The target is Protein LURP-one-related 7 from Arabidopsis thaliana. Its site spans strands, loops and part of a helix, mixing lysine-rich patches with exposed hydrophobic side chains.

Target sequence: MADSETPYHPDPEDLRRIPVDLFASKKLPGLSSGDLGFADSSEHLVFILRKSSSSLKSLLDSSGVPLFSISRLHNGVWELHKGDVEKRKDLVLTVKRTSKRFSKTESEVSFAGESSENLVIKGVPFQKSCTIYSQDSIVAQTSLMYKLRQIYVGRSKFRLTIFPGSIDHSLVVAMVAIFLQG

Starting nanobody: ELQLVESGGGLVQAGGSLTVSCAASGRTFTQYAIAWSRQAPGKERELVAGITEGGSGYYADTVKGRFTISRDNAKNTLYLQMNSLKPEDTAMYYCAADQWYDVYGWQYFDYWGQGTQVTVSG

The predicted pose of the binder on its target:
């Protein structure tokens, strides 16, 4: 199992039973100014997305330890490497746009190594619309929190729902970050 | 601290063309999603066009096919090319930017310019 390198996974049995929600916000307890935070349903910070430069971003754990670096190549392909932006060696995956029709975008995720299983991401990046597919199954999906007349607070937060499966949550967050920024 | 200044507005005849610009200073805007909005007298502000950090564009239905958003990162400038202008395009045009843009709440972008007036007569 690959979760020995990532302490961020909840209990695997919980992942198999129900979807997990992460909530993105620019304003969370413990979040530095300028970062984007992802919190669980109890408002505990789980991941931090930080921009290092115009072409480099870091995904960090809740303690600020770098998990992945995200970079964009000249040809528009995105790369995800393990570790800090200055010490990255292990390519984890690439994301390449395969279709753009008007505002709608499709991208393909290719994992490093001999895996033949690619993921497809579809949506409208400017509208924070993003759905990640593994063949016939939905891996994750974003939705915007909108007000209802009775629950007016909390508008403008976006929610990432990760469905039960084997894909590491930190990889899902990284893929979403790549797709929505690009 | 990012600062945005719009320019290029003016008086244009119906059917004409105009380009408005948004110059960014204080920081480069390459890490930001950028949007153009507009507000006509007595009306609510509306989103016109947007572009993500990576270049994905969005256009309101009322301007689709007539307006083009683009960015020049070397000049730290965003452009809105407006063609086939109509009197209903008359408005104050505002540039806005957000590092982690919240698409649902585009009115809540962190940085805004003071606007440039576009008047279409005819």
């Amino acid at each position: 199992m690959a979760d020995s390198e990532t302490p961020y996974h909840p209990d695997p049995e919980d992942l198999r039973r129900i979807p997990v929600d992460l909530f993105a916000s620019k304003k969370l307890p413990g979040l530095s100014s300028g970062d984007l935070g992802f919190a669980d349903s109890s408002e505990h910070l789980v991941f931090i997305l930080r921009k290092s430069s115009s072409s480099l971003k870091s995904l960090l754990d809740s303690s600020g330890v770098p998990l992945f670096s995200i970079s964009r190549l000249h040809n528009g392909v995105w790369e995800l490497h393990k570790g800090d932006v200055e010490k990255r060696k292990d390519l984890v995956l690439t994301v390449k746009r395969t279709s753009k029709r008007f505002s709608k975008t499709e991208s393909e995720v290719s994992f490093a190594g001999e895996s033949s299983e690619n993921l497809v991401i579809k949506g409208v990046p400017f509208q924070k619309s993003c759905t990640i597919y593994s063949q016939d199954s939905i891996v994750a999906q974003t939705s915007l929190m909108y007000k209802l007349r009775q629950i007016y607070v909390g508008r403008s937060k976006f929610r990432l729902t990760i469905f039960p499966g084997s894909i590491d949550h930190s990889l899902v967050v990284a893929m979403v970050a790549i797709f929505l920024q690009g | 601290e990012l600062q945005l200044v719009e320019s290029g507005g003016g008086l244009v005849q119906a059917g004409g063309s105009l380009t408005v610009s948004c110059a960014a200073s204080g920081r480069t805007f390459t890490q930001y999603a950028i949007a153009w909005s507009r507000q006509a007298p007595g009306k609510e502000r509306e989103l016109v066009a947007g572009i993500t950090e990576g270049g994905s564009g969005y256009y309101a239905d009322t301007v689709k096919g007539r307006f083009t958003i683009s960015r020049d990162n070397a000049k730290n400038t965003l452009y809105l090319q407006m063609n086939s202008l109509k009197p209903e395009d008359t408005a104050m045009y505002y540039c806005a930017a957000d590092q982690w843009y919240d698409v649902y709440g585009w009115q809540y972008f962190d940085y805004w310019g003071q606007g440039t007036q576009v008047t279409v007569s005819g």

Residues are numbered sequentially along each chain, not by an antibody scheme. All structures here are modelled, and every effect on binding is a computed judgement of the interface rather than a measurement.

At the start, the nanobody's CDR1 lies by target Lys51 and Ser54, its CDR2 covers target Pro125 and Phe126, and its CDR3 reaches target Lys26, Leu36 and Lys128. Each round alters the current lead, initially this design.

Round 1 changes Ser56 to Gly in CDR2 and Phe109 to Gln in CDR3. Predicted affinity falls sharply. Ser56 rests on target Pro125 and hydrogen-bonds to the backbone of target Gly182, while Phe109 grazes target Phe126. The variant cannot be placed reliably, so losing the hydroxyl, the ring or both could be responsible.

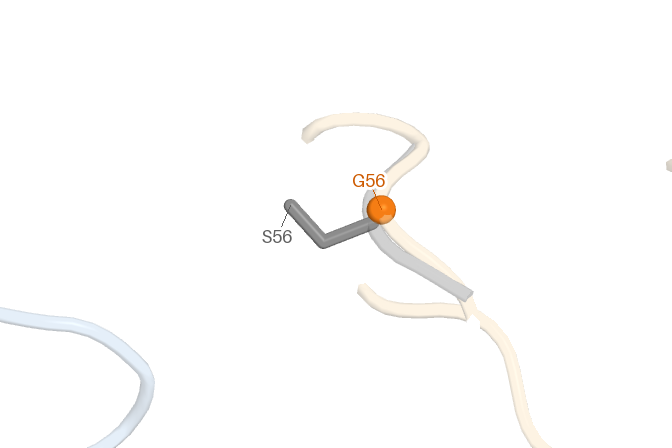
Ser56 to Gly, with the old binder laid onto the new pose: old side chains are gray, new ones orange and target residues blue, though none is near enough to draw here. These views use one predicted model apiece and draw its polar contacts as dashes; the description keeps to bonds found in a majority of the models.

Round 2 changes Glu53 to Asp and Ser56 to His, both in CDR2, and ranks far worse. Glu53 forms salt bridges with target Lys51 and Lys57. The shorter aspartate may not reach them, and histidine may crowd target Pro125, but no dependable complex emerges to check either idea.

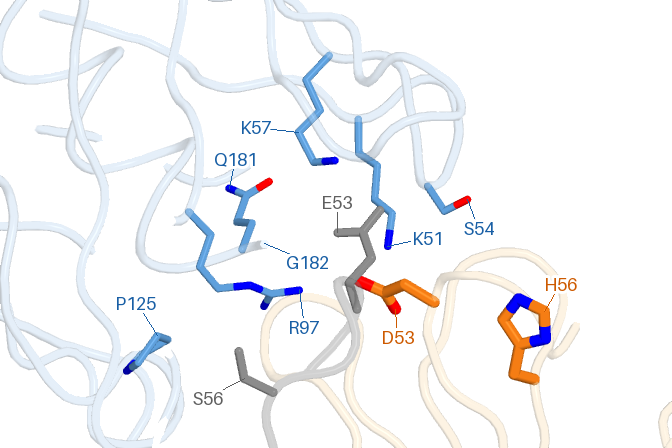
Glu53 to Asp and Ser56 to His, with target Lys51, Lys57, Pro125 and Gly182.

Round 3 changes Thr30 to Asp and Gln31 to His in CDR1. Predicted affinity rises, and the pair becomes the current lead. Gln31 contacts target Lys51, Ser53 and Ser54, whereas His31 lies against target Ser54 and Ser55, hydrogen-bonding to the former's backbone. Asp30 only brushes target Arg72, though its charge may suit this basic region. Neither substitution can be credited alone.

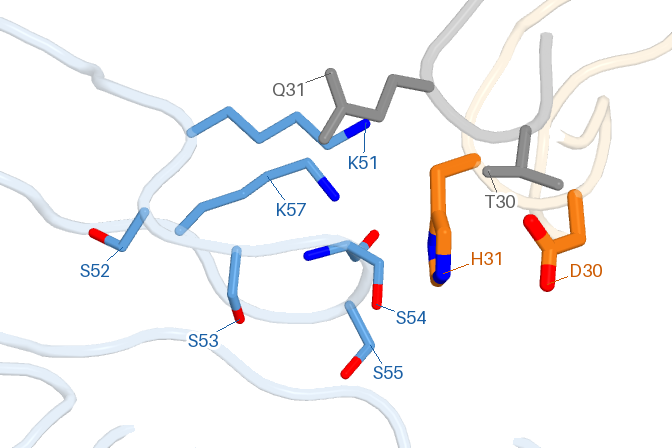
Gln31 to His and Thr30 to Asp, with target Lys51, Ser53, Ser54 and Ser55.

Round 4 returns His31 to Gln and changes Gly54 to Ser in CDR2, giving a far poorer predicted binder with no trustworthy placement. Gly54 bonds backbone to backbone with target Gln181, a close approach that a side chain might obstruct. Since the starting design accommodates Gln31, serine is the likelier culprit, although it is not tested separately.

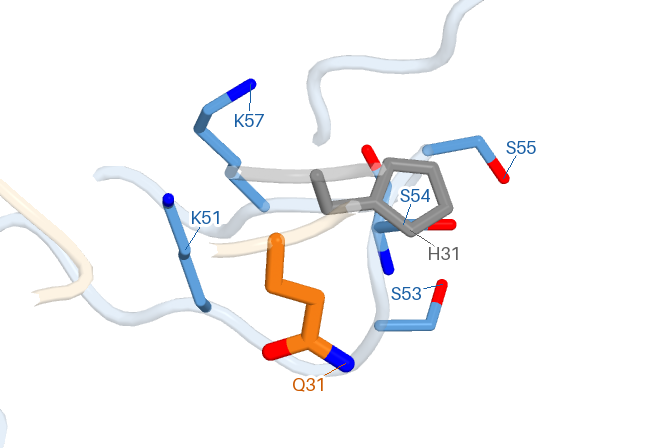
His31 to Gln, with target Lys51, Ser53, Ser54 and Ser55.

Round 5 changes Trp100 to Met in CDR3 and probably ranks worse, so the current lead stays. Tryptophan spreads across target Lys26, Leu36, Leu49, Arg50, Lys51 and Lys57, and hydrogen-bonds to the backbone of target Gly34. Methionine retains only the target stretch from Leu49 to Lys51, suggesting that a slim, flexible chain cannot cover the same surface as an indole ring.

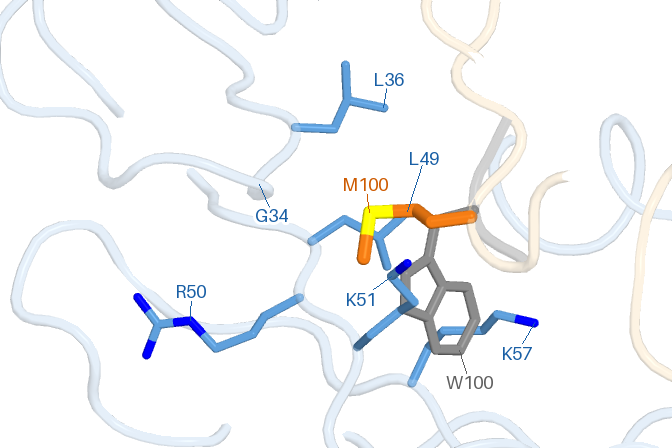
Trp100 to Met, with the old binder overlaid on the new pose, near target Gly34, Leu36, Leu49 and Lys51.

In round 6, changing Asp102 to Lys in CDR3 makes predicted affinity fall steeply. Aspartate lightly touches target Lys26, Lys128 and Ser156. A long, positive side chain might be repelled by those lysines, though the variant's position is too uncertain to show this.

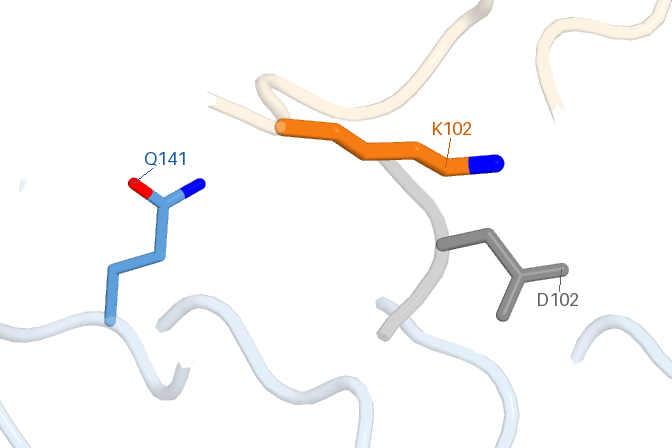
Asp102 to Lys, with the old binder overlaid on the new pose, near target Gln141.

Round 7 changes the same Asp102 to Asn. This is a better predicted binder and becomes the current lead. In place of glancing contacts, Asn102 hydrogen-bonds to the backbone of target Phe126, while its own backbone bonds to target Lys128. An amide can donate a hydrogen bond where a carboxylate cannot, which may explain why a neutral residue outranks both charged ones.

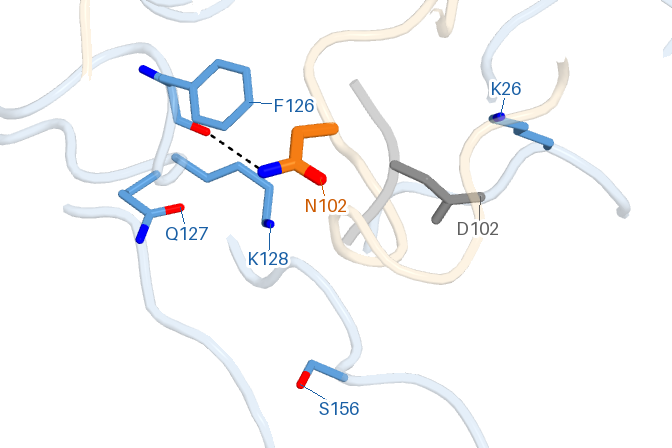
Asp102 to Asn, with target Lys26, Phe126, Lys128 and Ser156.

Round 8 changes Gln99 to Val in CDR3, and predicted affinity falls. The backbone of Gln99 hydrogen-bonds to target Lys51, which valine merely skims. Neighbouring Trp100 also loses its packing against target Lys26, Asp35 and Leu36. Despite some new contacts elsewhere, the branched valine may bend the loop unfavorably.

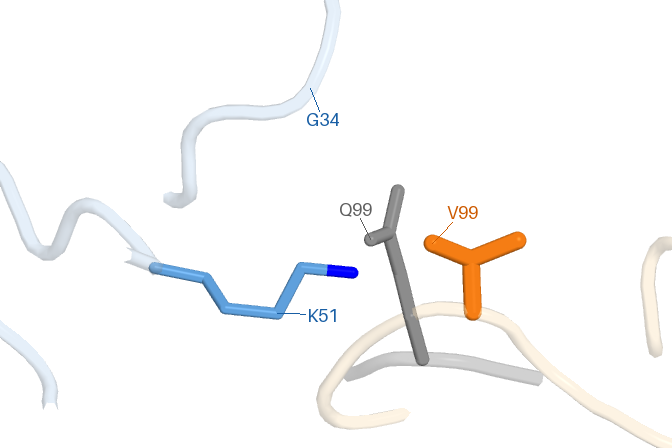
Gln99 to Val, with target Gly34 and Lys51.

Round 9 combines Ala35 to Ile in CDR1 with Val103 to Asp in CDR3, and ranks worse. Either residue at position 35 scarcely reaches target Phe126. In the current lead, Val103 sits against target Ala24 and Leu36, but Asp103 lies on target Phe126 and the binder shifts. A charge may be unwelcome on valine's hydrophobic patch, though the bulkier isoleucine could also contribute.

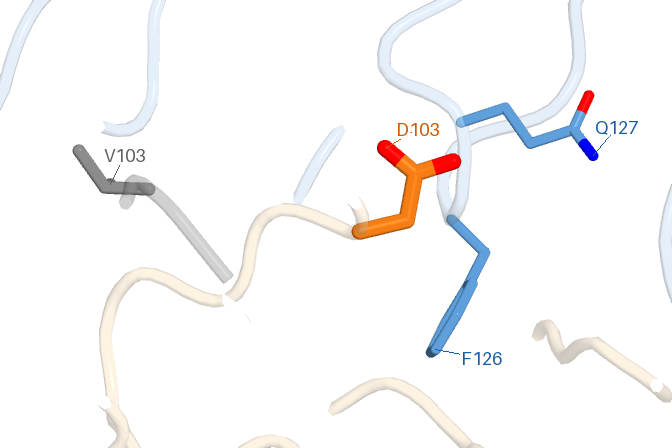
Val103 to Asp, with the old binder overlaid on the new pose, near target Phe126 and Gln127.

Round 10 changes Tyr58 to Thr in CDR2 and Tyr101 to Met in CDR3, producing a much poorer predicted binder. Tyr58 lies on target Phe126 and hydrogen-bonds to target Gln127, while Tyr101 nestles against target Leu36, Leu180 and Gln181. Without these rings, no convincing complex is modelled, and either loss might be the cause.

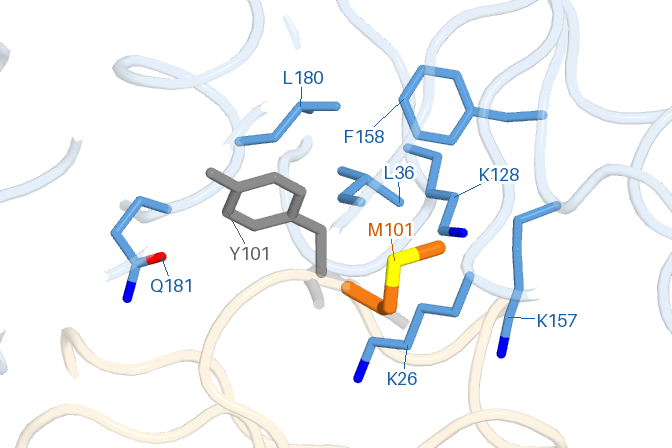
Tyr101 to Met, with target Leu36, Phe158, Leu180 and Gln181.

Round 11 changes Gly57 to Thr in CDR2 and Tyr101 to Phe. The variant ranks better, and both substitutions carry forward. Thr57 keeps glycine's backbone hydrogen bond to target Ser103. Phe101 keeps tyrosine's packing partners and adds Ala177 in the target helix. Shedding the hydroxyl plausibly suits this largely nonpolar surface, but threonine may share the credit.

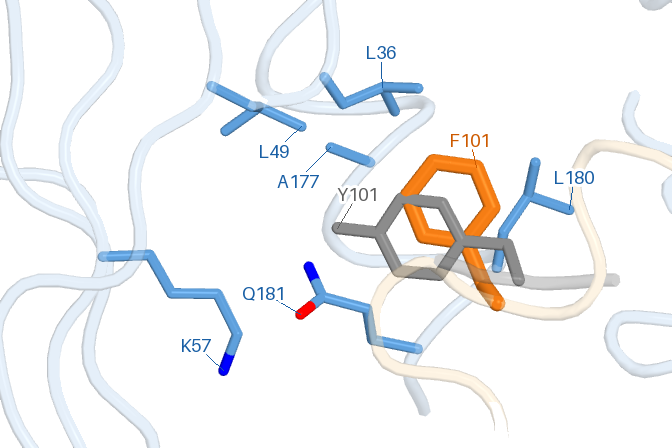
Tyr101 to Phe, with target Leu36, Ala177, Leu180 and Gln181.

With Val103 to Tyr in round 12, predicted affinity falls a long way. Valine fits against target Ala24, Lys26, Leu36 and Phe158. Tyrosine adds hydrogen bonds to the backbone of target Ala24 and Ser25 but leaves target Leu36, and the binder's His31 loses its hold on target Lys51 and Ser54. The larger ring may gain local contacts at the expense of the overall fit.

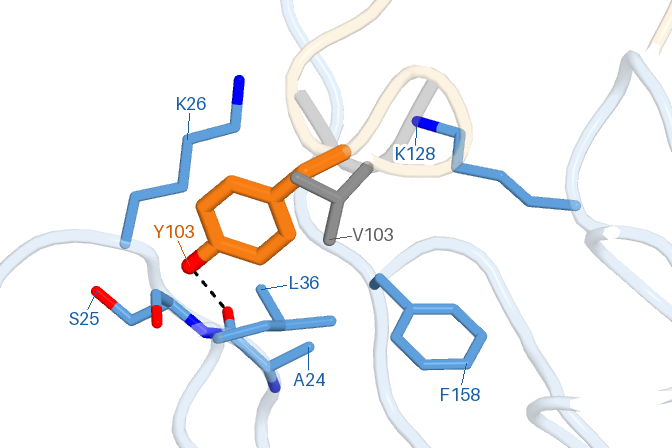
Val103 to Tyr, with target Ala24, Ser25, Lys26, Leu36 and Phe158.

Round 13 changes Thr52 to Phe and Tyr58 to Val in CDR2, and ranks far worse. Thr52 tucks against target Pro125 and Phe126 and bonds to the backbone of target Gln181, while Tyr58 covers target Ser103, Phe126 and Gln127. Phenylalanine may be too large or valine too small, but the variant has no reliable pose to distinguish these explanations.

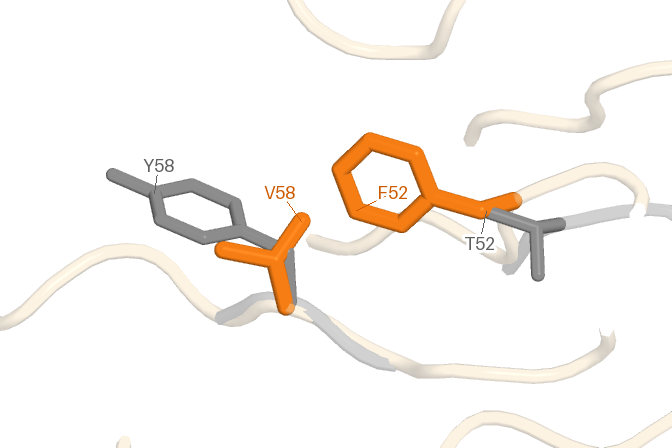
Thr52 to Phe and Tyr58 to Val, with the old binder overlaid on the new pose and no target residue near enough to draw.

Round 14 changes Trp100 to Tyr. Predicted affinity falls heavily, and the binder's placement becomes uncertain. Although aromatic, tyrosine may reproduce neither tryptophan's broad coverage around target Leu36, Leu49 and Lys51 nor its bond to the backbone of target Gly34. That reading also fits the probable loss with methionine.

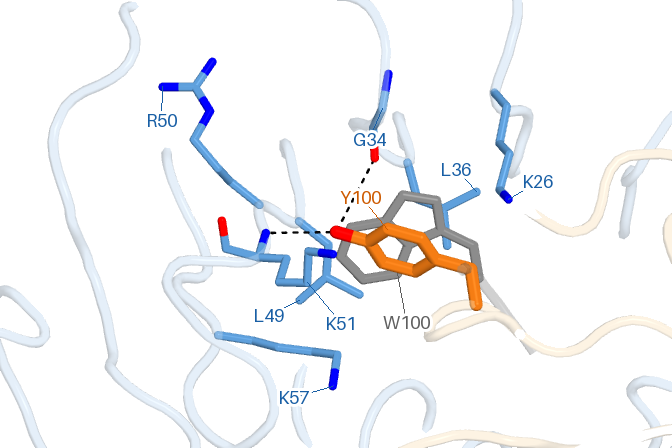
Trp100 to Tyr, with target Lys26, Gly34, Leu36, Leu49 and Lys51.

The best design overall comes from round 11 and ranks far better than the start. It carries Thr30 to Asp, Gln31 to His, Gly57 to Thr, Tyr101 to Phe and Asp102 to Asn, and its interface is modelled with confidence.

Final nanobody: ELQLVESGGGLVQAGGSLTVSCAASGRTFDHYAIAWSRQAPGKERELVAGITEGGSTYYADTVKGRFTISRDNAKNTLYLQMNSLKPEDTAMYYCAADQWFNVYGWQYFDYWGQGTQVTVSG

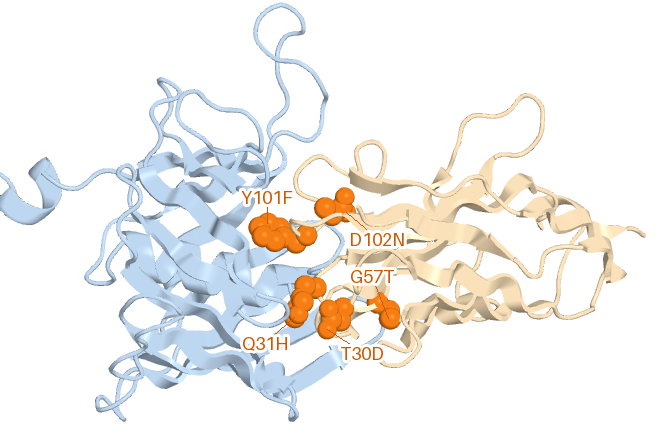
The final complex, with the target pale blue, the binder pale orange and side chains that differ from the start as orange spheres.

Against this target, the predictions favor a CDR3 that fits the surface around target Leu36. On the binder, that means Gln99, a broad tryptophan at 100, a nonpolar ring at 101, a neutral amide at 102 and a compact hydrophobic residue at 103. In the modelled complex, acidic binder residues meet the surrounding lysines: Glu53 pairs with target Lys57, and Asp98 and Asp110 with target Lys26.

The evidence in the binder's other loops comes from paired substitutions and is less specific. It favors Asp30 with His31 near the target's serine loop, small residues at 52, 54 and 56, Thr57 as introduced with Phe101, and Tyr58 over target Phe126. The predictions argue against shrinking Trp100, placing valine at 99 or lysine at 102, and adding bulk, or possibly negative charge, at 103.